Student: Which surface of the target does this binder cover? The target is a DUF3060 domain-containing protein from Pseudoleptotrichia goodfellowii, possibly just one domain of it, and the binder is a 94-residue minibinder.

Target: MFPTVISILMHKIRKQKTAVKKAKSTKGKKIVINGASITKTVTLNGESLEITGASNHITVKGNVSSLTVNGADNTVTLDSVSSINVYGTSNKIYYKTAPSKSGKPSISVTGADSTVSKR

Starting binder: SDEKLLIAIKKNLEAIQEILEEAEEELEEPNAKENIKIHKKAAKALIKAMYAIADHLKDKKLKKFILKEIKELKEYVEEIFKKLLKKVDDDDDD

Modelled complex:
């Protein structure tokens, strides 16, 4: 019973998502980290990074096009990033610089107690 | 926009589904109790994140519906982990 109700909601949203994914066979280089309590260092050269989960501690070296964080209590440390999108609770994101003139990325934070700070 | 918030809620839900499946598989693995507790902590954190995202929904009827669904998900997840941890403890009785 319960999974069926949630499946209906996911179906409505997934249909739009699936159409976009299918049309983009050369979907931009995107690295995905899903899990809990992962500690990892990755090096990117222009890719996008998506982190979904809880209590992950990710260090990213190099240049990141877009960072997306979905979850809780994640800590992400970046060098250069153009765009940061954070959804959830108590996520902490640190960046050094951005390729824009201001040296500041585009930042969007939704939820509670999440922060994005220059380091 | 509410659409982006729903997508984010959906991604956390998908991660919870994966966590529940992985937690069930831990029953047959070493350190089952400890690993099931780790999965439980992760699922609870994602539910907390879903609530925080839903609080930003602008459509009041949609927000009420989504908050109700998250509450039902929370109860379901709590019941699943209660059953899994009981199974681990019952295996110790053999």
């Amino acid at each position: 019973m319960f999974p069926t109700v949630i499946s209906i909601l996911m179906h409505k949203i997934r249909k739009q998502k699936t159409a976009v994914k299918k049309a983009k066979s050369t979907k931009g280089k995107k690295i995905v980290i899903n899990g809990a309590s992962i500690t990892k260092t990755v090096t990117l050269n222009g890719e996008s990074l998506e982190i979904t989960g809880a209590s992950n501690h990710i260090t990213v070296k190099g240049n990141v096009s877009s960072l997306t964080v979905n979850g809780a209590d994640n800590t992400v440390t970046l060098d250069s990033v153009s765009s940061i999108n954070v959804y959830g609770t108590s996520n902490k994101i640190y960046y050094k610089t951005a390729p824009s003139k201001s040296g500041k990325p585009s930042i969007s934070v939704t939820g509670a107690d999440s922060t994005v700070s220059k380091r | 926009s509410d659409e982006k918030l729903l997508i984010a809620i959906k991604k956390n839900l998908e991660a919870i589904q994966e966590i529940l499946e992985e937690a069930e598989e831990e029953l047959e693995e070493p350190n089952a109790k400890e690993n099931i507790k780790i999965h439980k902590k992760a699922a609870k954190a994602l539910i907390k994140a879903m609530y925080a995202i839903a609080d930003h929904l602008k459509d009041k009827k949609l927000k009420k519906f989504i908050l109700k669904e998250i509450k039902e998900l929370k109860e379901y997840v709590e019941e699943i982990f209660k059953k899994l941890l009981k199974k681990v403890d019952d295996d110790d009785d053999d």

Tutor: It covers a face of strands and glycine-rich loops, including the target's G53, G71, Y87, G88 and G111, along with the target's N-terminal helix. The binder's first two helices make most of the contact. All structures and outcomes here are computed, not measured, so real binding may differ. We compare each mutant with the template, the best design so far.

Student: How would I53T change the interaction with the target?

Tutor: It is predicted to weaken it. The binder's I53, in helix 2, rests against the target's Y87 and G88. Threonine is smaller and more polar, so it probably covers that patch less well, though the mutant cannot be placed reliably enough to tell. I53 stays.

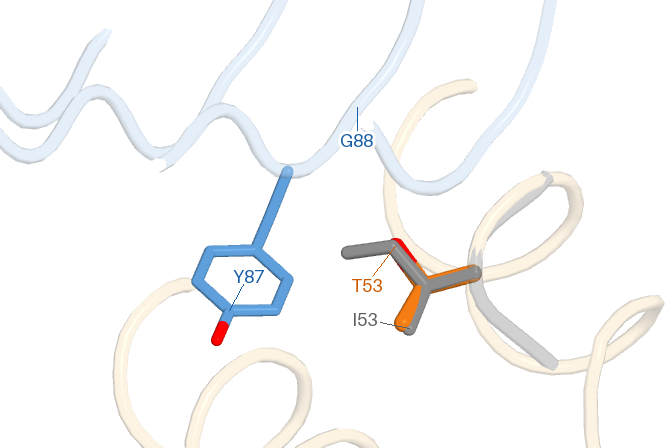
I53T overlaid on the template's pose near target Y87 and G88, with the old side chain gray, the new one orange and target residues blue. Dashes in these pictures mark polar contacts in a single prediction; the text counts only contacts that most of the models share.

Student: Does A49H make this binder stickier?

Tutor: No, it is predicted to be much less sticky. The binder's A49, in helix 2, lies against the target's G71 and G88. The mutant's placement is uncertain, but a histidine ring plausibly cannot fit so close to the target's backbone. A49 stays.

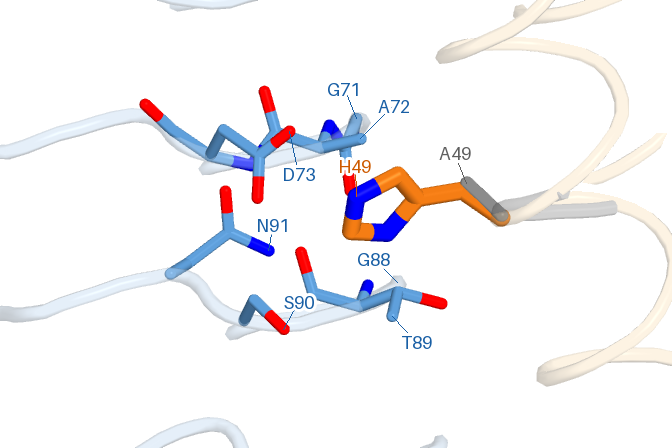
A49H overlaid on the template's pose near target G71, A72, G88 and T89.

Student: Does A8N+A45L make it bind better?

Tutor: Yes, predicted binding goes up greatly. In helix 1, A8 touches the target's Y87, while N8 also hydrogen bonds to the target's N70. In helix 2, A45 only grazes the target's A54 and A72, while L45 settles against them and D73. Both longer side chains seem to fill unused space, so neither gets sole credit. This becomes the template.

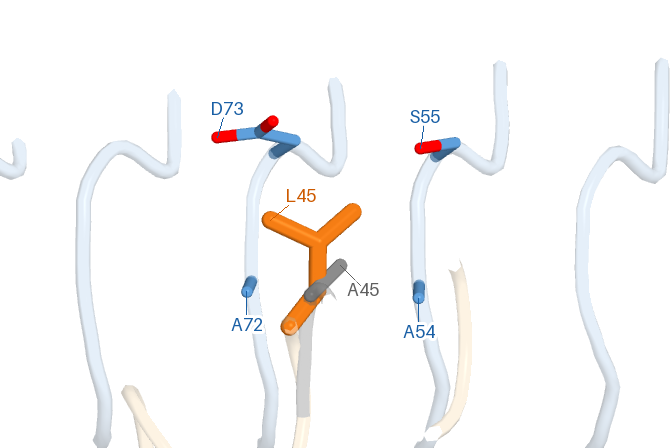
A45L beside target A54, S55, A72 and D73.

Student: Is A15F worth pursuing for binding?

Tutor: Yes, it is expected to bind better. A15, in helix 1, hardly reaches the target's T52, whereas phenylalanine lies across the target's N34, G35, A36 and G53. The added reach probably lets it cover surface that alanine leaves open. F15 joins the template.

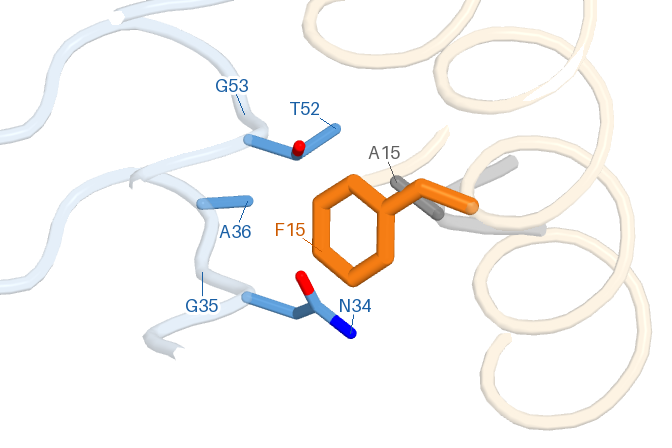
A15F beside target N34, G35, A36, T52 and G53.

Student: Summarise the binding consequence of Y76E.

Tutor: Essentially unaltered binding is predicted. In this template Y76, in helix 3, has no consistent contact. Glutamate meets the target's P3 and V5 and hydrogen bonds to the backbone of T4 and V5. Those bonds may merely replace bonds to water. We keep Y76.

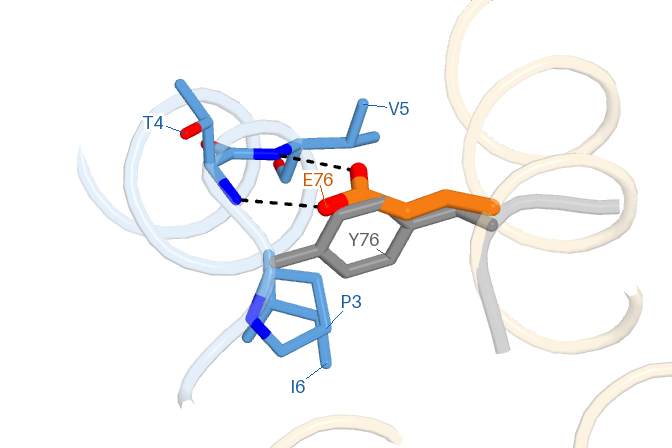
Y76E beside target P3, T4, V5 and I6.

Student: How would E21K+F65Y change the interaction?

Tutor: In the model, it likely wouldn't. Neither position 21 in helix 1 nor 65 in helix 3 holds a lasting contact before or after, so the reversed charge and added hydroxyl have no evident partner. Neither edit is kept.

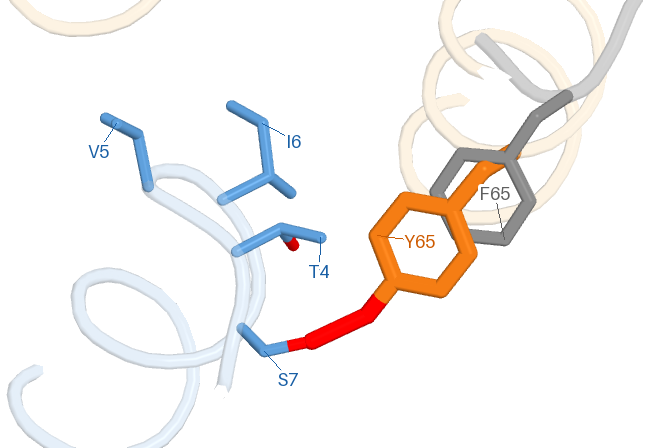
F65Y with target T4, V5, I6 and S7.

Student: Does L5V+K11H make it stickier?

Tutor: No, less sticky, by the prediction. In helix 1, L5 leans on the target's Y87 and T110, while the shorter valine only brushes T110. K11 forms a salt bridge with the target's E50, despite the like charge of the target's K30 nearby, and histidine offers only a hydrogen bond to E50. Either loss could be responsible, so we keep L5 and K11.

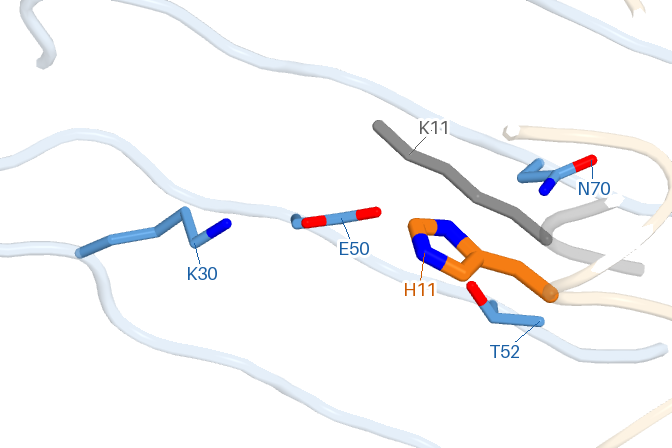
K11H beside target K30, E50, T52 and N70.

Student: Does N8M make it bind better?

Tutor: Yes, predicted binding goes up. Methionine gives up asparagine's side-chain hydrogen bond to the target's N70, but retains a backbone hydrogen bond to it and still lies against N70 and Y87. The binder's A52 also gains contact with the target's G88. A flexible, nonpolar side chain beside the tyrosine ring seems worth more than the lost bond. M8 enters the template.

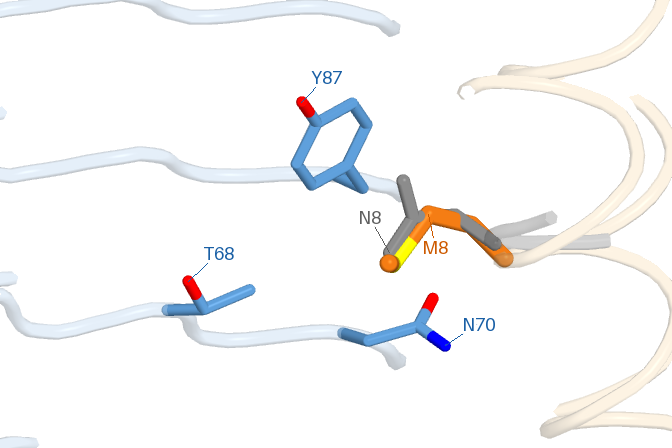
N8M beside target T68, N70 and Y87.

Student: Is A52V worth pursuing?

Tutor: Not for binding, which is predicted to be about unchanged. A52, in helix 2, touches the target's G88 and G111, and valine adds T89. There is apparently room for it, but little to gain. A52 stays.

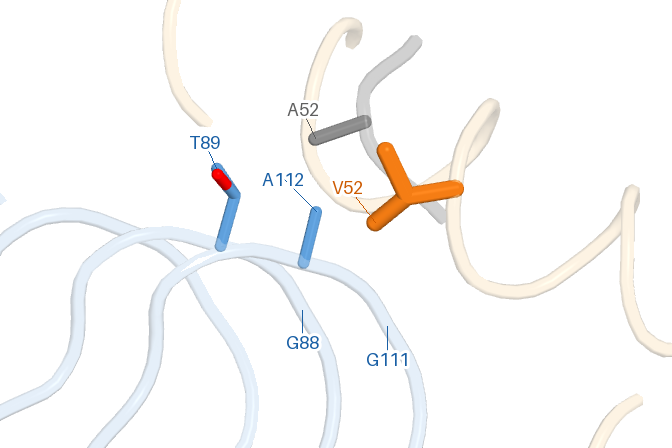
A52V beside target G88, T89, G111 and A112.

Student: What is the binding consequence of A49S?

Tutor: Computed binding is about the same. Serine keeps alanine's contact with the target's G71 and adds a hydrogen bond to its backbone, while the binder's K10 loses touch with the target's I13. Set beside histidine, this suggests that position 49 mainly needs to be small. We keep A49.

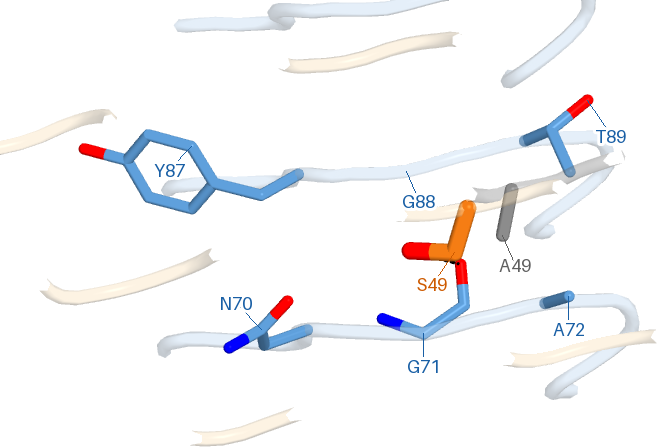
A49S beside target N70, G71, A72, Y87 and G88.

Student: How would K4E+L13I change the interaction?

Tutor: Little change is expected. In helix 1, K4 lies along the target's Y87, which glutamate scarcely reaches. L13 nestles among the target's I6, L9 and M10, while isoleucine keeps only L9. The contacts don't explain why these losses cost so little. The template stands.

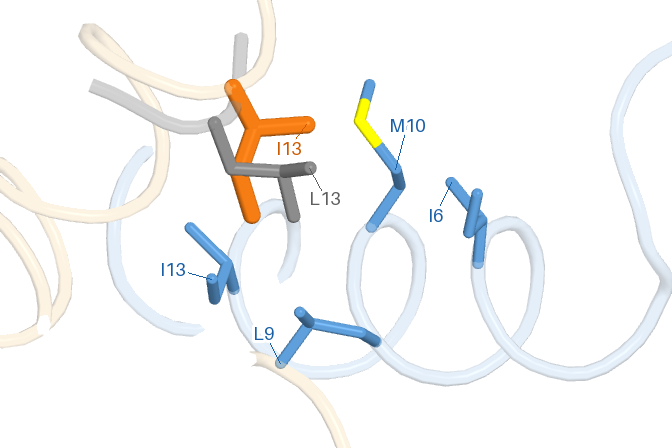
L13I beside target I6, L9, M10 and I13.

Student: Does E72L+Y76F make it stickier?

Tutor: No, it is modelled as about equally sticky. In helix 3, L72 reaches the target's V5, where glutamate has no regular partner. Y76 touches the target's F2 in this template, and phenylalanine does likewise, so the hydroxyl looks dispensable. Neither edit carries forward.

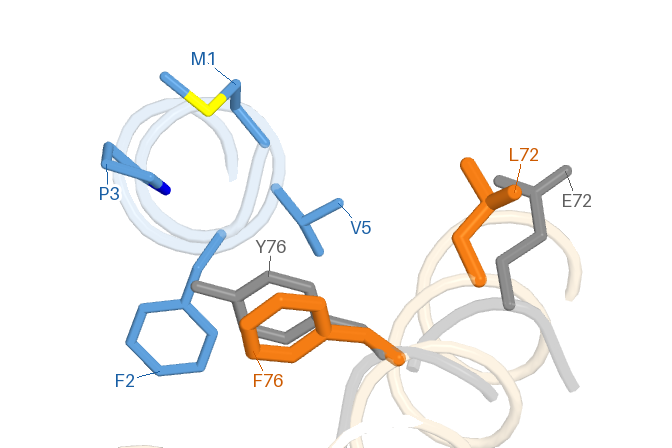
Y76F and E72L beside target M1, F2, P3 and V5.

Student: Does E69K improve binding?

Tutor: No, predicted binding stays about the same. E69, in helix 3, touches the target's V5, and lysine loses that contact. The binder's L73 also parts from the target's I6. These contacts probably contribute little. E69 stays.

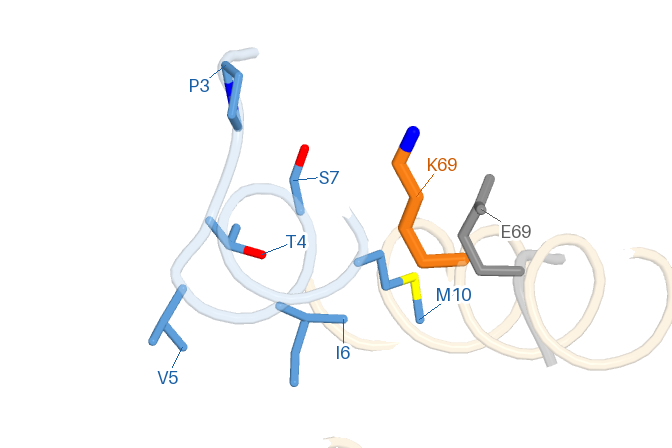
E69K with target P3, T4, V5, I6, S7 and M10.

Student: Is M8A+L45A worth pursuing?

Tutor: No, it is predicted to bind far worse. A8 still touches the target's Y87 but loses N70, and A45 loses the target's D73 and merely skims A54 and A72. The binder's N12 also loses its hydrogen bond to N70, and its K4 and A52 lose the target's Y87 and G88, respectively. The alanines seem to leave the interface underfilled, though their shares cannot be separated. We keep M8 and L45.

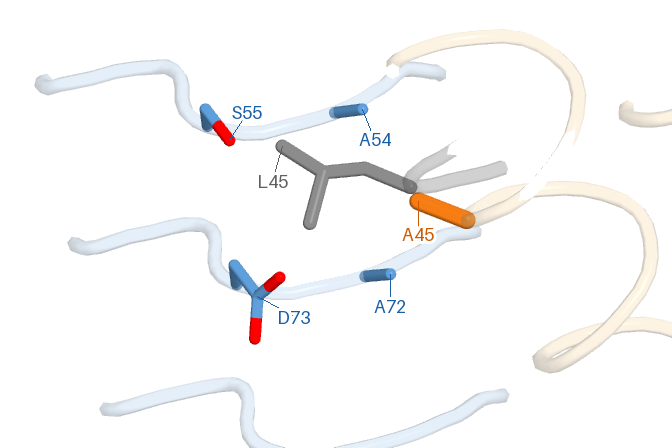
L45A beside target A54, S55, A72 and D73.

Student: Summarise the binding consequence of E14Q.

Tutor: Practically unaltered, in the prediction. E14, in helix 1, rests on the target's M10, while glutamine only lightly meets the target's M10 and K17. Neither the charge nor that contact appears essential. E14 stays.

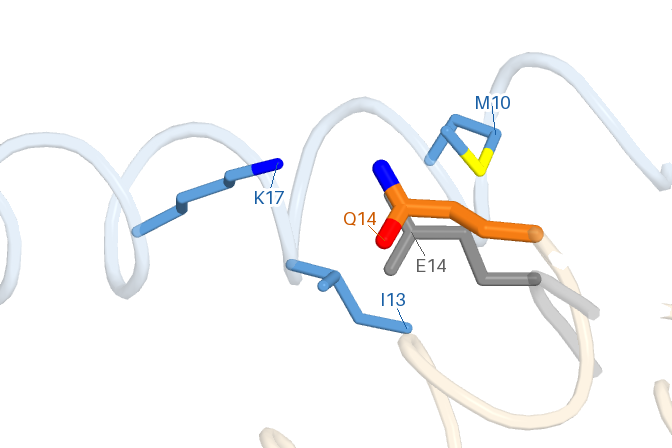
E14Q beside target M10, I13 and K17.

Student: How would L13P change the interaction?

Tutor: It is expected to weaken it greatly. Leucine's contacts with the target's I6, L9 and M10 give way to glancing ones with L9 and I13. The binder shifts, and its K10, L73 and Y76 lose their partners. Since the isoleucine mutant sheds contacts without penalty, the likelier cause is that proline, lacking a backbone NH, distorts helix 1. L13 stays.

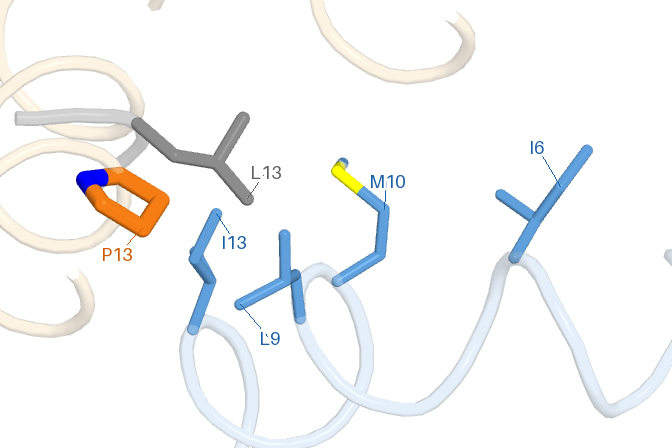
L13P beside target I6, L9, M10 and I13.

Student: Does F15T+F65W make it stickier?

Tutor: No, about equally sticky in the model. T15 trades phenylalanine's spread over the target's N34, G35, A36 and G53 for a hydrogen bond to N34. Position 65 remains without a stable contact. The bond may compensate for the lost coverage, so a ring at 15 may not be essential. The template is unchanged.

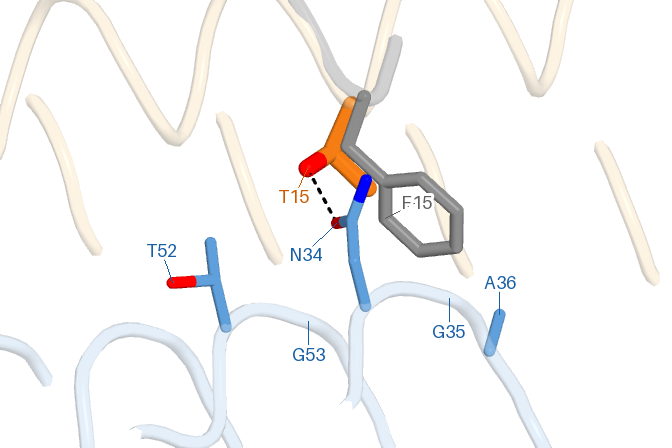
F15T beside target N34, G35, A36, T52 and G53.

Student: Which design is best overall?

Tutor: The one carrying A8M+A15F+A45L, which has a confidently modelled interface and is predicted to bind far better than the start.

Final binder: SDEKLLIMIKKNLEFIQEILEEAEEELEEPNAKENIKIHKKAAKLLIKAMYAIADHLKDKKLKKFILKEIKELKEYVEEIFKKLLKKVDDDDDD

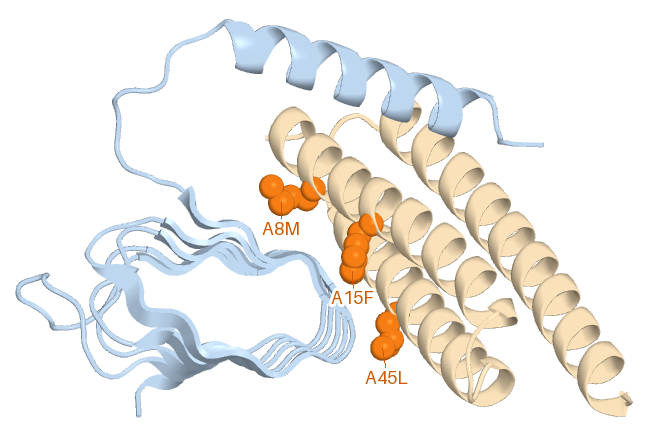
The final complex, with the target pale blue, the binder pale orange and side chains that differ from the start as orange spheres.

Student: So what does this target want from a binder?

Tutor: The predictions favor helices 1 and 2 fitted closely over the target's strands and loops. They favor methionine at binder position 8, against the target's N70 and Y87, together with leucine at 45, over the target's A54, A72 and D73. Position 15 should reach the target's N34, as phenylalanine does, with threonine a possible alternative. Position 49 should stay small, alanine or serine, against the target's G71, and 53 suits isoleucine against the target's Y87 and G88. The binder's L5 and K11, facing the target's Y87 and E50, are best retained, though they are only tested together.

The predictions argue against bulk at 49, threonine at 53, alanines at both 8 and 45, and proline at 13 within helix 1. The helix 3 edits show no clear benefit, and an extra contact or hydrogen bond does not by itself improve predicted binding.